The target is small ribosomal subunit protein bS20 from Chloroflexota.

Target sequence: MLIVVGDLRKVPSAKAFRVSERKKSINQPLRSRAKNLVTRTRNKIAEGDMEAAEIAAKGAVVALDKAASKGAIHKNTASRKKSRLIRHLNDAKNSRE

Starting binder sequence: GIEEIERKLERIERFVEDYREAGEKKYSKGQLYQAADRLDDLLILANDIYSELEAEEEDLDEEERERLLRRAEEAKRRIENAIKSALKLLGEPD

Here is the predicted structure of the unmutated complex.
């Protein structure tokens, strides 16, 4: 029943399904790339590899700006994520000095 | 859906509170930065769900839609409060 329940699982209505599908196909890849690069940056900071962290941070900033430009995330959200990422990097660099 | 957001939010709220109590003796600032990131990701999803519920007003029972909208609004409020808490712990003024 539950394995075949895919046929009985609550599938969104036809309208909701179409809206959800468009958002996933357009927005999710942009959000995922930004998230992955932010996570990579934070991991490199944890490893103490500040050179790699700075390289990854540049990529994350580009990805966040692109996601905001395409409407996948709000501009304010992108700004907060960038600000926190740069602050984390600076905190880590200061602690090592 | 909203249930998954609520489950993830609860776990992150507990982490932020534990960080408030234990601080850097138990956790790193990096973990708190990651928690703030996850909260922003949840806010994105909650806004999506809210928009979907608004678009479905004719396809759902009105009472059920209103109930789900209230849940989504409450989740958004909780997420925003948790973000504020995390930023305060990271040393940002309110």
């Amino acid at each position: 029943m539950l394995i075949v329940v895919g046929d009985l699982r609550k599938v969104p209505s036809a309208k909701a399904f179409r809206v959800s599908e468009r958002k996933k196909s357009i927005n999710q890849p942009l959000r995922s790339r930004a998230k992955n690069l932010v996570t990579r940056t934070r991991n490199k900071i944890a490893e103490g590899d500040m050179e790699a962290a700075e390289i990854a941070a540049k990529g994350a900033v580009v990805a966040l700006d692109k996601a905001a430009s395409k409407g996948a995330i709000h501009k304010n959200t992108a700004s907060r994520k960038k600000s926190r990422l740069i602050r984390h990097l600076n905190d880590a660099k200061n602690s090592r000095e | 859906g909203i249930e998954e957001i609520e489950r993830k939010l609860e776990r992150i709220e507990r982490f932020v509170e534990d960080y408030r109590e234990a601080g850097e003796k138990k956790y790193s600032k990096g973990q708190l930065y990651q928690a703030a990131d996850r909260l922003d990701d949840l806010l994105i999803l909650a806004n999506d769900i809210y928009s979907e519920l608004e678009a479905e007003e004719e396809d759902l029972d009105e009472e059920e839609r209103e109930r789900l909208l209230r849940r989504a609004e409450e989740a958004k409020r909780r997420i925003e409060n948790a973000i504020k808490s995390a930023l305060k712990l990271l040393g940002e003024p309110d």

All structures and outcomes below are computational predictions, and none has been tested experimentally.

The first candidate carries Y33Q in the binder's second helix, where Tyr33 packs against the target's Arg42, Arg84 and His88 and hydrogen-bonds to its Asp91. With Y33Q in place, the binder is predicted to fall far short of the starting design, which remains the incumbent. No reliable binding pose emerges, possibly because glutamine offers neither the ring's broad surface nor a compensating charge.

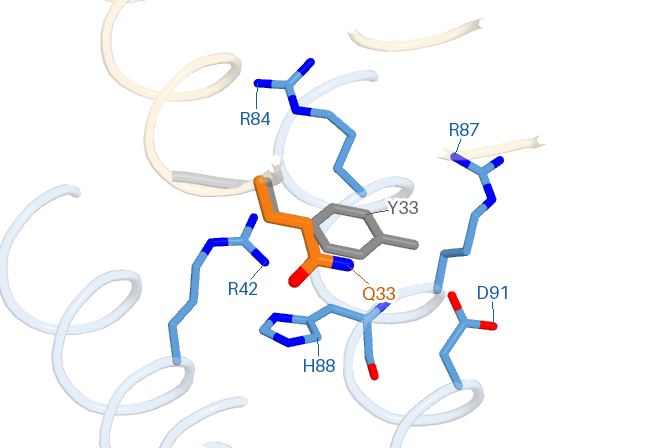
Y33Q laid onto the earlier pose, with the old side chain gray, the new one orange, and target residues Arg42, Arg84, Arg87, His88 and Asp91 blue. Dashes in these pictures mark polar contacts in a single prediction; the text counts only contacts that most of the models share.

The next candidate replaces the same tyrosine through Y33D and adds A55D, at a second-helix alanine that grazes target Lys15. In this variant, the modelled bond with the target is about as strong as in the incumbent, and neither edit is kept. Asp33 forms salt bridges with target Arg42 and Arg84, while Asp55 rests on target Val19 and pairs with Lys23. Charge pairing may offset the lost ring, though the edits' effects cannot be separated.

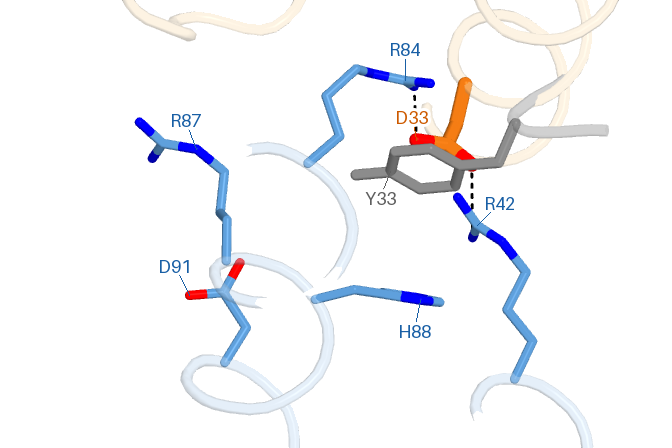
Y33D with target Arg42, Arg84, Arg87, His88 and Asp91.

D40Y changes a second-helix aspartate that lies against target Thr77 and Lys81 and forms salt bridges with Arg80 and Arg84. In the D40Y variant, the predicted interaction is greatly weakened. The binder cannot be placed with confidence, probably because a bulky, neutral ring cannot balance the arginines' charge.

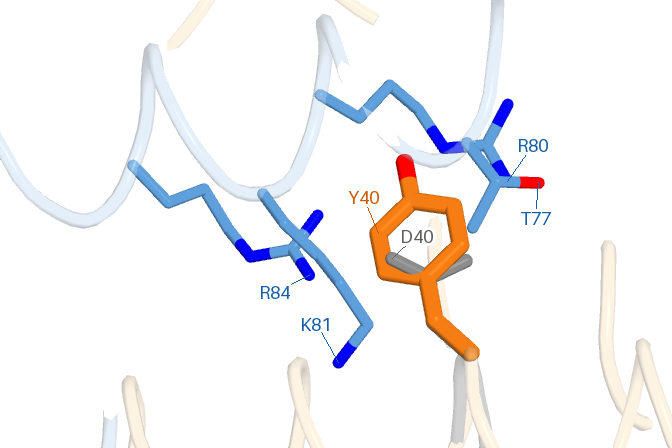
D40Y laid onto the earlier pose, with target Thr77, Arg80, Lys81 and Arg84.

E56A shortens a binder loop glutamate that only brushes target Ser13 and Ala16. After E56A, the predicted affinity is higher, and this candidate becomes the incumbent. The pose shifts, leaving Ala56 in marginal contact with target Ile3. Binder Leu90 gains a backbone hydrogen bond to target Arg87, while binder Leu87 leaves target Arg84. The benefit may come from this repositioning, since the alanine's own contacts explain little.

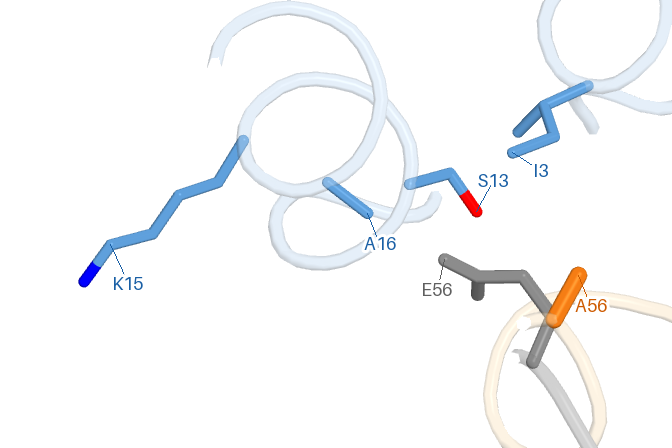
E56A with target Ile3, Ser13, Lys15 and Ala16.

D48W replaces the second-helix aspartate that forms a salt bridge with target Arg31. With D48W in place, the binder is expected to underperform the incumbent by a wide margin. No dependable pose is found. Both the lost charge pair and the bulk of the indole could be responsible.

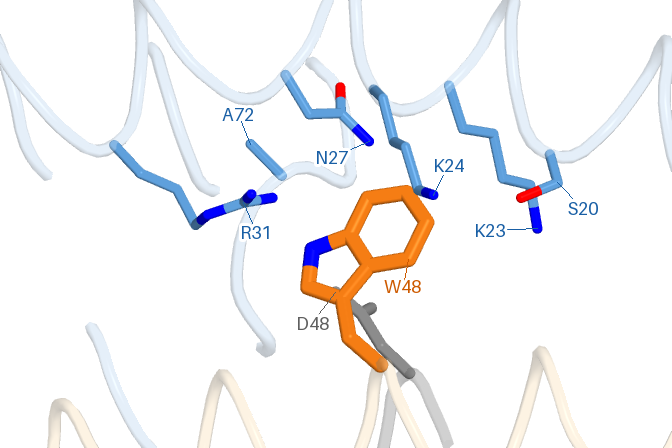
D48W with target residues including Lys23, Asn27 and Arg31.

Y33W exchanges one aromatic residue for another where Tyr33 now contacts target Arg42, Arg84, Arg87 and His88 and hydrogen-bonds to Asp91. In the Y33W variant, the computed bond with the target is far weaker than in the incumbent. Trp33 keeps much of the packing but hydrogen-bonds to target His88 instead of Asp91. The pose shifts, binder Asp37 loses its salt bridge to target Arg84, and binder Glu92 approaches the like-charged target Asp91. The larger ring appears to disturb the surrounding charge pairs.

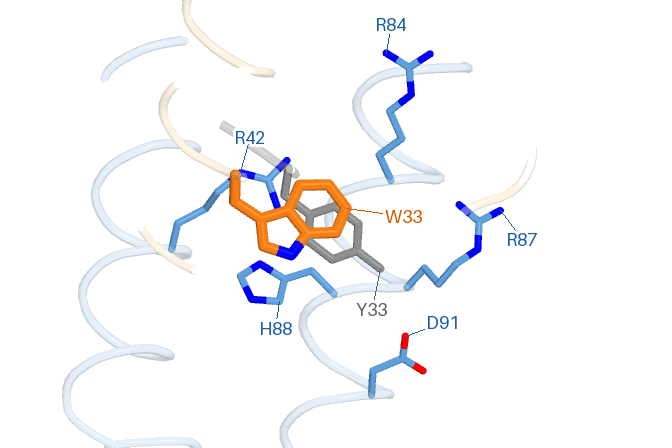
Y33W with target Arg42, Arg84, Arg87, His88 and Asp91.

I44H alters a second-helix isoleucine nestled against target Arg31, Ile73 and Thr77. In the I44H variant, the modelled interaction is severely weakened. His44 makes no lasting target contact, and in the shifted pose binder Asp48 loses its salt bridge with target Arg31. A flat, polar ring seems a poor substitute for a branched hydrocarbon on this patch.

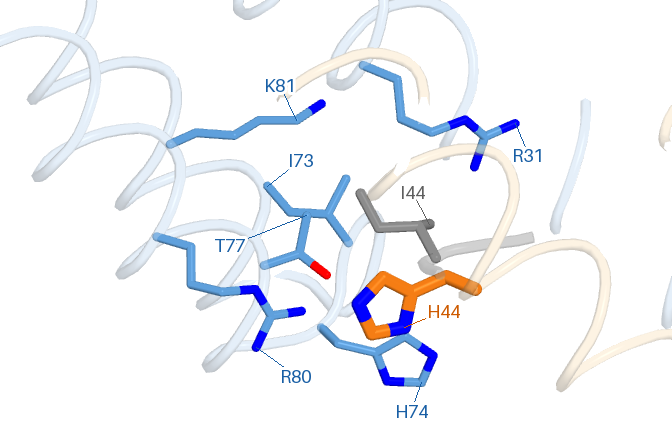
I44H with target residues including Arg31, Ile73 and Thr77.

G30Q and L53A come together in the second helix, where Gly30 scarcely reaches target His88 and Leu53 has no persistent target contact. After these edits, the predicted affinity is higher, and both join E56A in the incumbent. Gln30 hydrogen-bonds to the backbone of target Arg42, while Ala53 stays out of the interface. The new bond may help, but neither edit is tested alone.

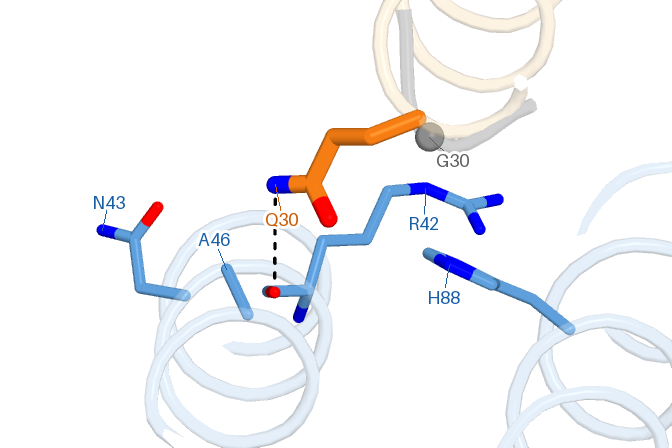
G30Q with target Arg42, Asn43, Ala46 and His88.

Another candidate combines A55F and I83W. In the incumbent, Ala55 sits against target Lys15 and Val19, and Ile83, in the binder's third helix, leans on target Arg80. With both edits in place, the binder is predicted to perform far below the incumbent. It has no well-defined pose, suggesting that one or both rings are too large for their sites.

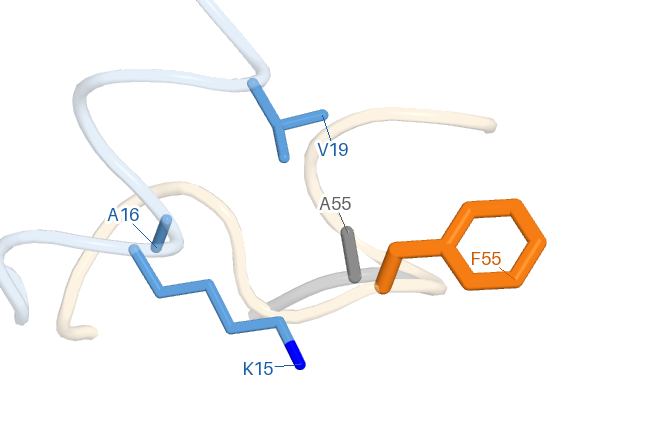
A55F with target Lys15, Ala16 and Val19.

D40Y is next applied to the current incumbent, whose Asp40 still touches target Thr77 and Lys81 and pairs with Arg80 and Arg84. In this variant, the predicted bond with the target is much weaker than in the incumbent. The pose is again unresolved, so the edits adopted since the earlier attempt apparently cannot make up for replacing this aspartate.

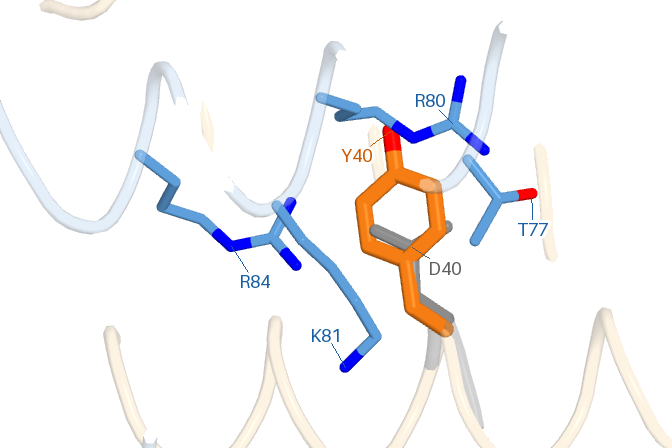
D40Y overlaid on the earlier pose, with target Thr77, Arg80, Lys81 and Arg84.

Q30N shortens the glutamine bonded to the backbone of target Arg42, and the accompanying I44M replaces the isoleucine on target Arg31, Ile73 and Thr77. In this variant, the computed interaction is sharply weakened. Asn30 packs against and hydrogen-bonds to target His88, while Met44 retains target Arg31 and Ile73 but misses Thr77. Binder Glu52 also loses a salt bridge with target Lys23. A poorer fit at position 44 would agree with I44H, although either edit could be the cause.

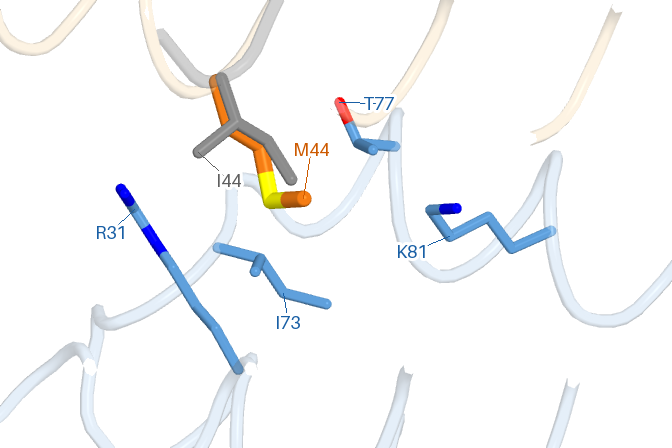
I44M with target Arg31, Ile73, Thr77 and Lys81.

D41E lengthens a second-helix aspartate that forms salt bridges with target Lys35 and Lys81. After D41E, the expected affinity is about the same, and the incumbent stands. Glu41 keeps the bridge to target Lys81 and now lies against Lys35. The site seems to tolerate extra length when the charge is preserved.

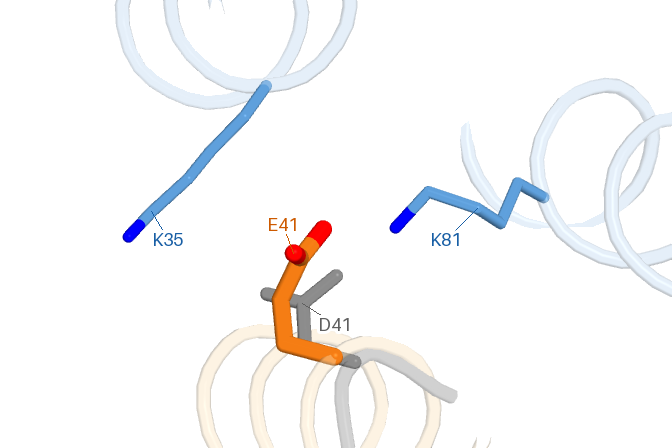
D41E with target Lys35 and Lys81.

Q30D puts an acid in place of the binder glutamine that hydrogen-bonds to the backbone of target Arg42. With Q30D in place, the binder is predicted to outperform the incumbent, and the edit is carried forward. Asp30 hydrogen-bonds to target His88. Binder Gln34 takes over from Tyr33 in packing against target Arg42, and binder Asp37 gains a salt bridge to target Lys81. Added negative charge plausibly suits this basic surface.

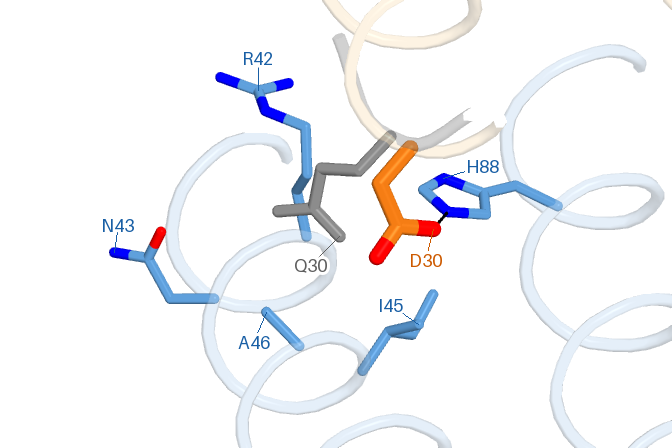
Q30D with target residues including Arg42, Ala46 and His88.

Q34N and D37P both fall in the second helix, where Gln34 rests on target Arg42 and Asp37 forms salt bridges with target Arg42, Lys81 and Arg84. In this variant, the modelled bond with the target is far weaker than in the incumbent. No trustworthy pose results. Proline removes the charge and may distort the helix, though a contribution from Q34N cannot be excluded.

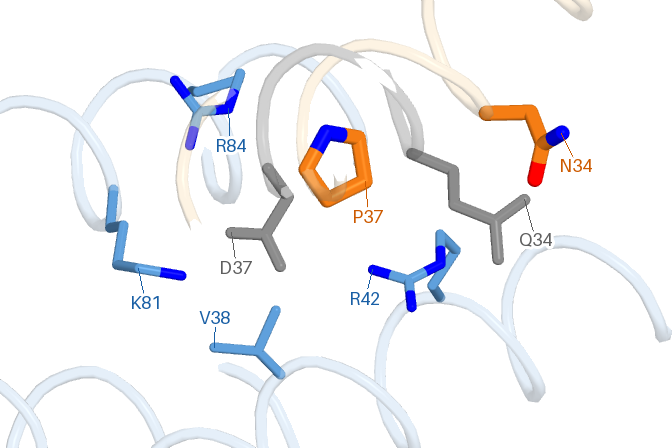
D37P and Q34N laid onto the earlier pose, with target Val38, Arg42, Lys81 and Arg84.

D37S changes only the aspartate paired with target Arg42, Lys81 and Arg84. In the D37S variant, the predicted interaction is greatly weakened. The binder's placement is uncertain even without a proline, which suggests that the carboxylate itself matters and a small hydroxyl cannot stand in for it.

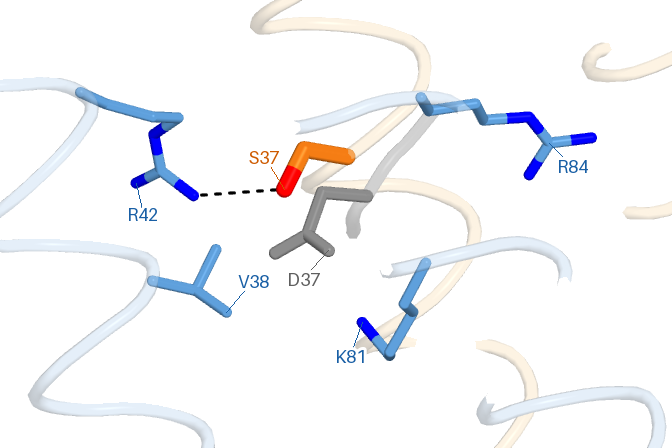
D37S with target Val38, Arg42, Lys81 and Arg84.

I44Y is paired with D59F. Binder Ile44 contacts target Arg31, Ile73 and Thr77, while Asp59, in a binder loop, hydrogen-bonds to the side chain and backbone of target Ser13. After these edits, the computed affinity is much lower. Tyr44 packs against target Arg31 and hydrogen-bonds to it and to the backbone of Ala72, while Phe59 lies on target Val11 and Ser13. The pose shifts, breaking the salt bridges from binder Lys29 to target Asp91 and from binder Asp37 to target Lys81. The new contacts apparently do not repay these losses, though neither edit is isolated.

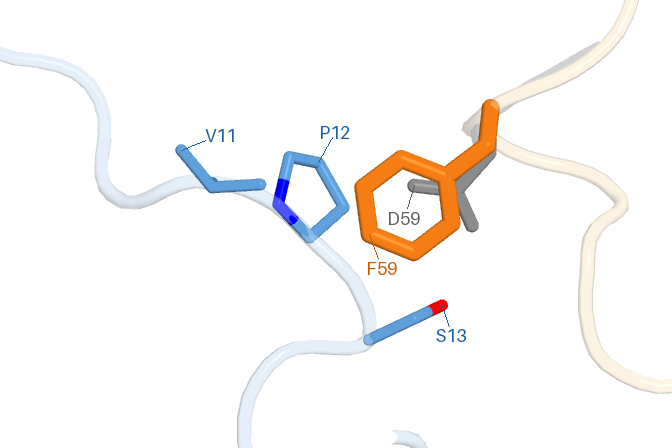
D59F with the old binder laid onto the new pose, beside target Val11, Pro12 and Ser13.

The best design overall differs from the start by G30D, L53A and E56A. It is predicted to bind far better than the starting design, with a confidently modelled interface.

Final binder sequence: GIEEIERKLERIERFVEDYREAGEKKYSKDQLYQAADRLDDLLILANDIYSEAEAAEEDLDEEERERLLRRAEEAKRRIENAIKSALKLLGEPD

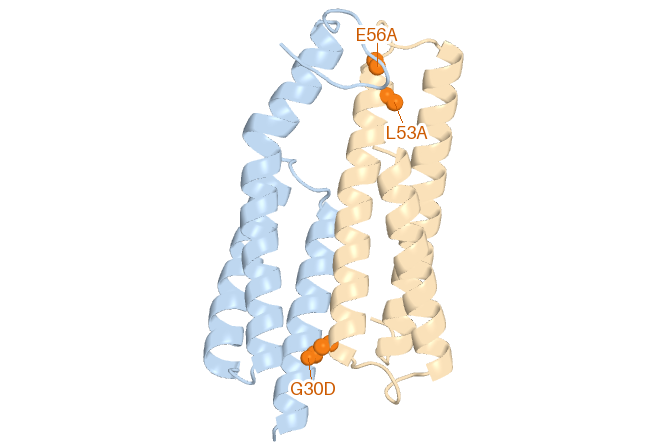
The whole final complex, with the target pale blue, the binder pale orange and side chains that differ from the start as orange spheres.

The predictions favor a binder that presents an acidic helix to this target's arginines and lysines. Binder Asp37 and Asp40 anchor it among target Arg42, Arg80, Lys81 and Arg84, and binder Asp48 pairs with target Arg31. Position 41 accepts either aspartate or glutamate. Among these acids, isoleucine is preferred at 44, against target Ile73 and Thr77. Tyrosine suits position 33, where aspartate keeps pace in a candidate that also carries A55D. Toward the edges, the predictions favor aspartate at 30 and alanine at 56, while the separate value of alanine at 53 is unknown.

The predictions disfavor neutral replacements for the acids at binder positions 37, 40 and 48, glutamine or tryptophan at 33, and histidine at 44. Methionine or tyrosine at 44, proline at 37, and large aromatic residues at 55, 59 or 83 also warrant caution, although the evidence against them comes only from paired edits.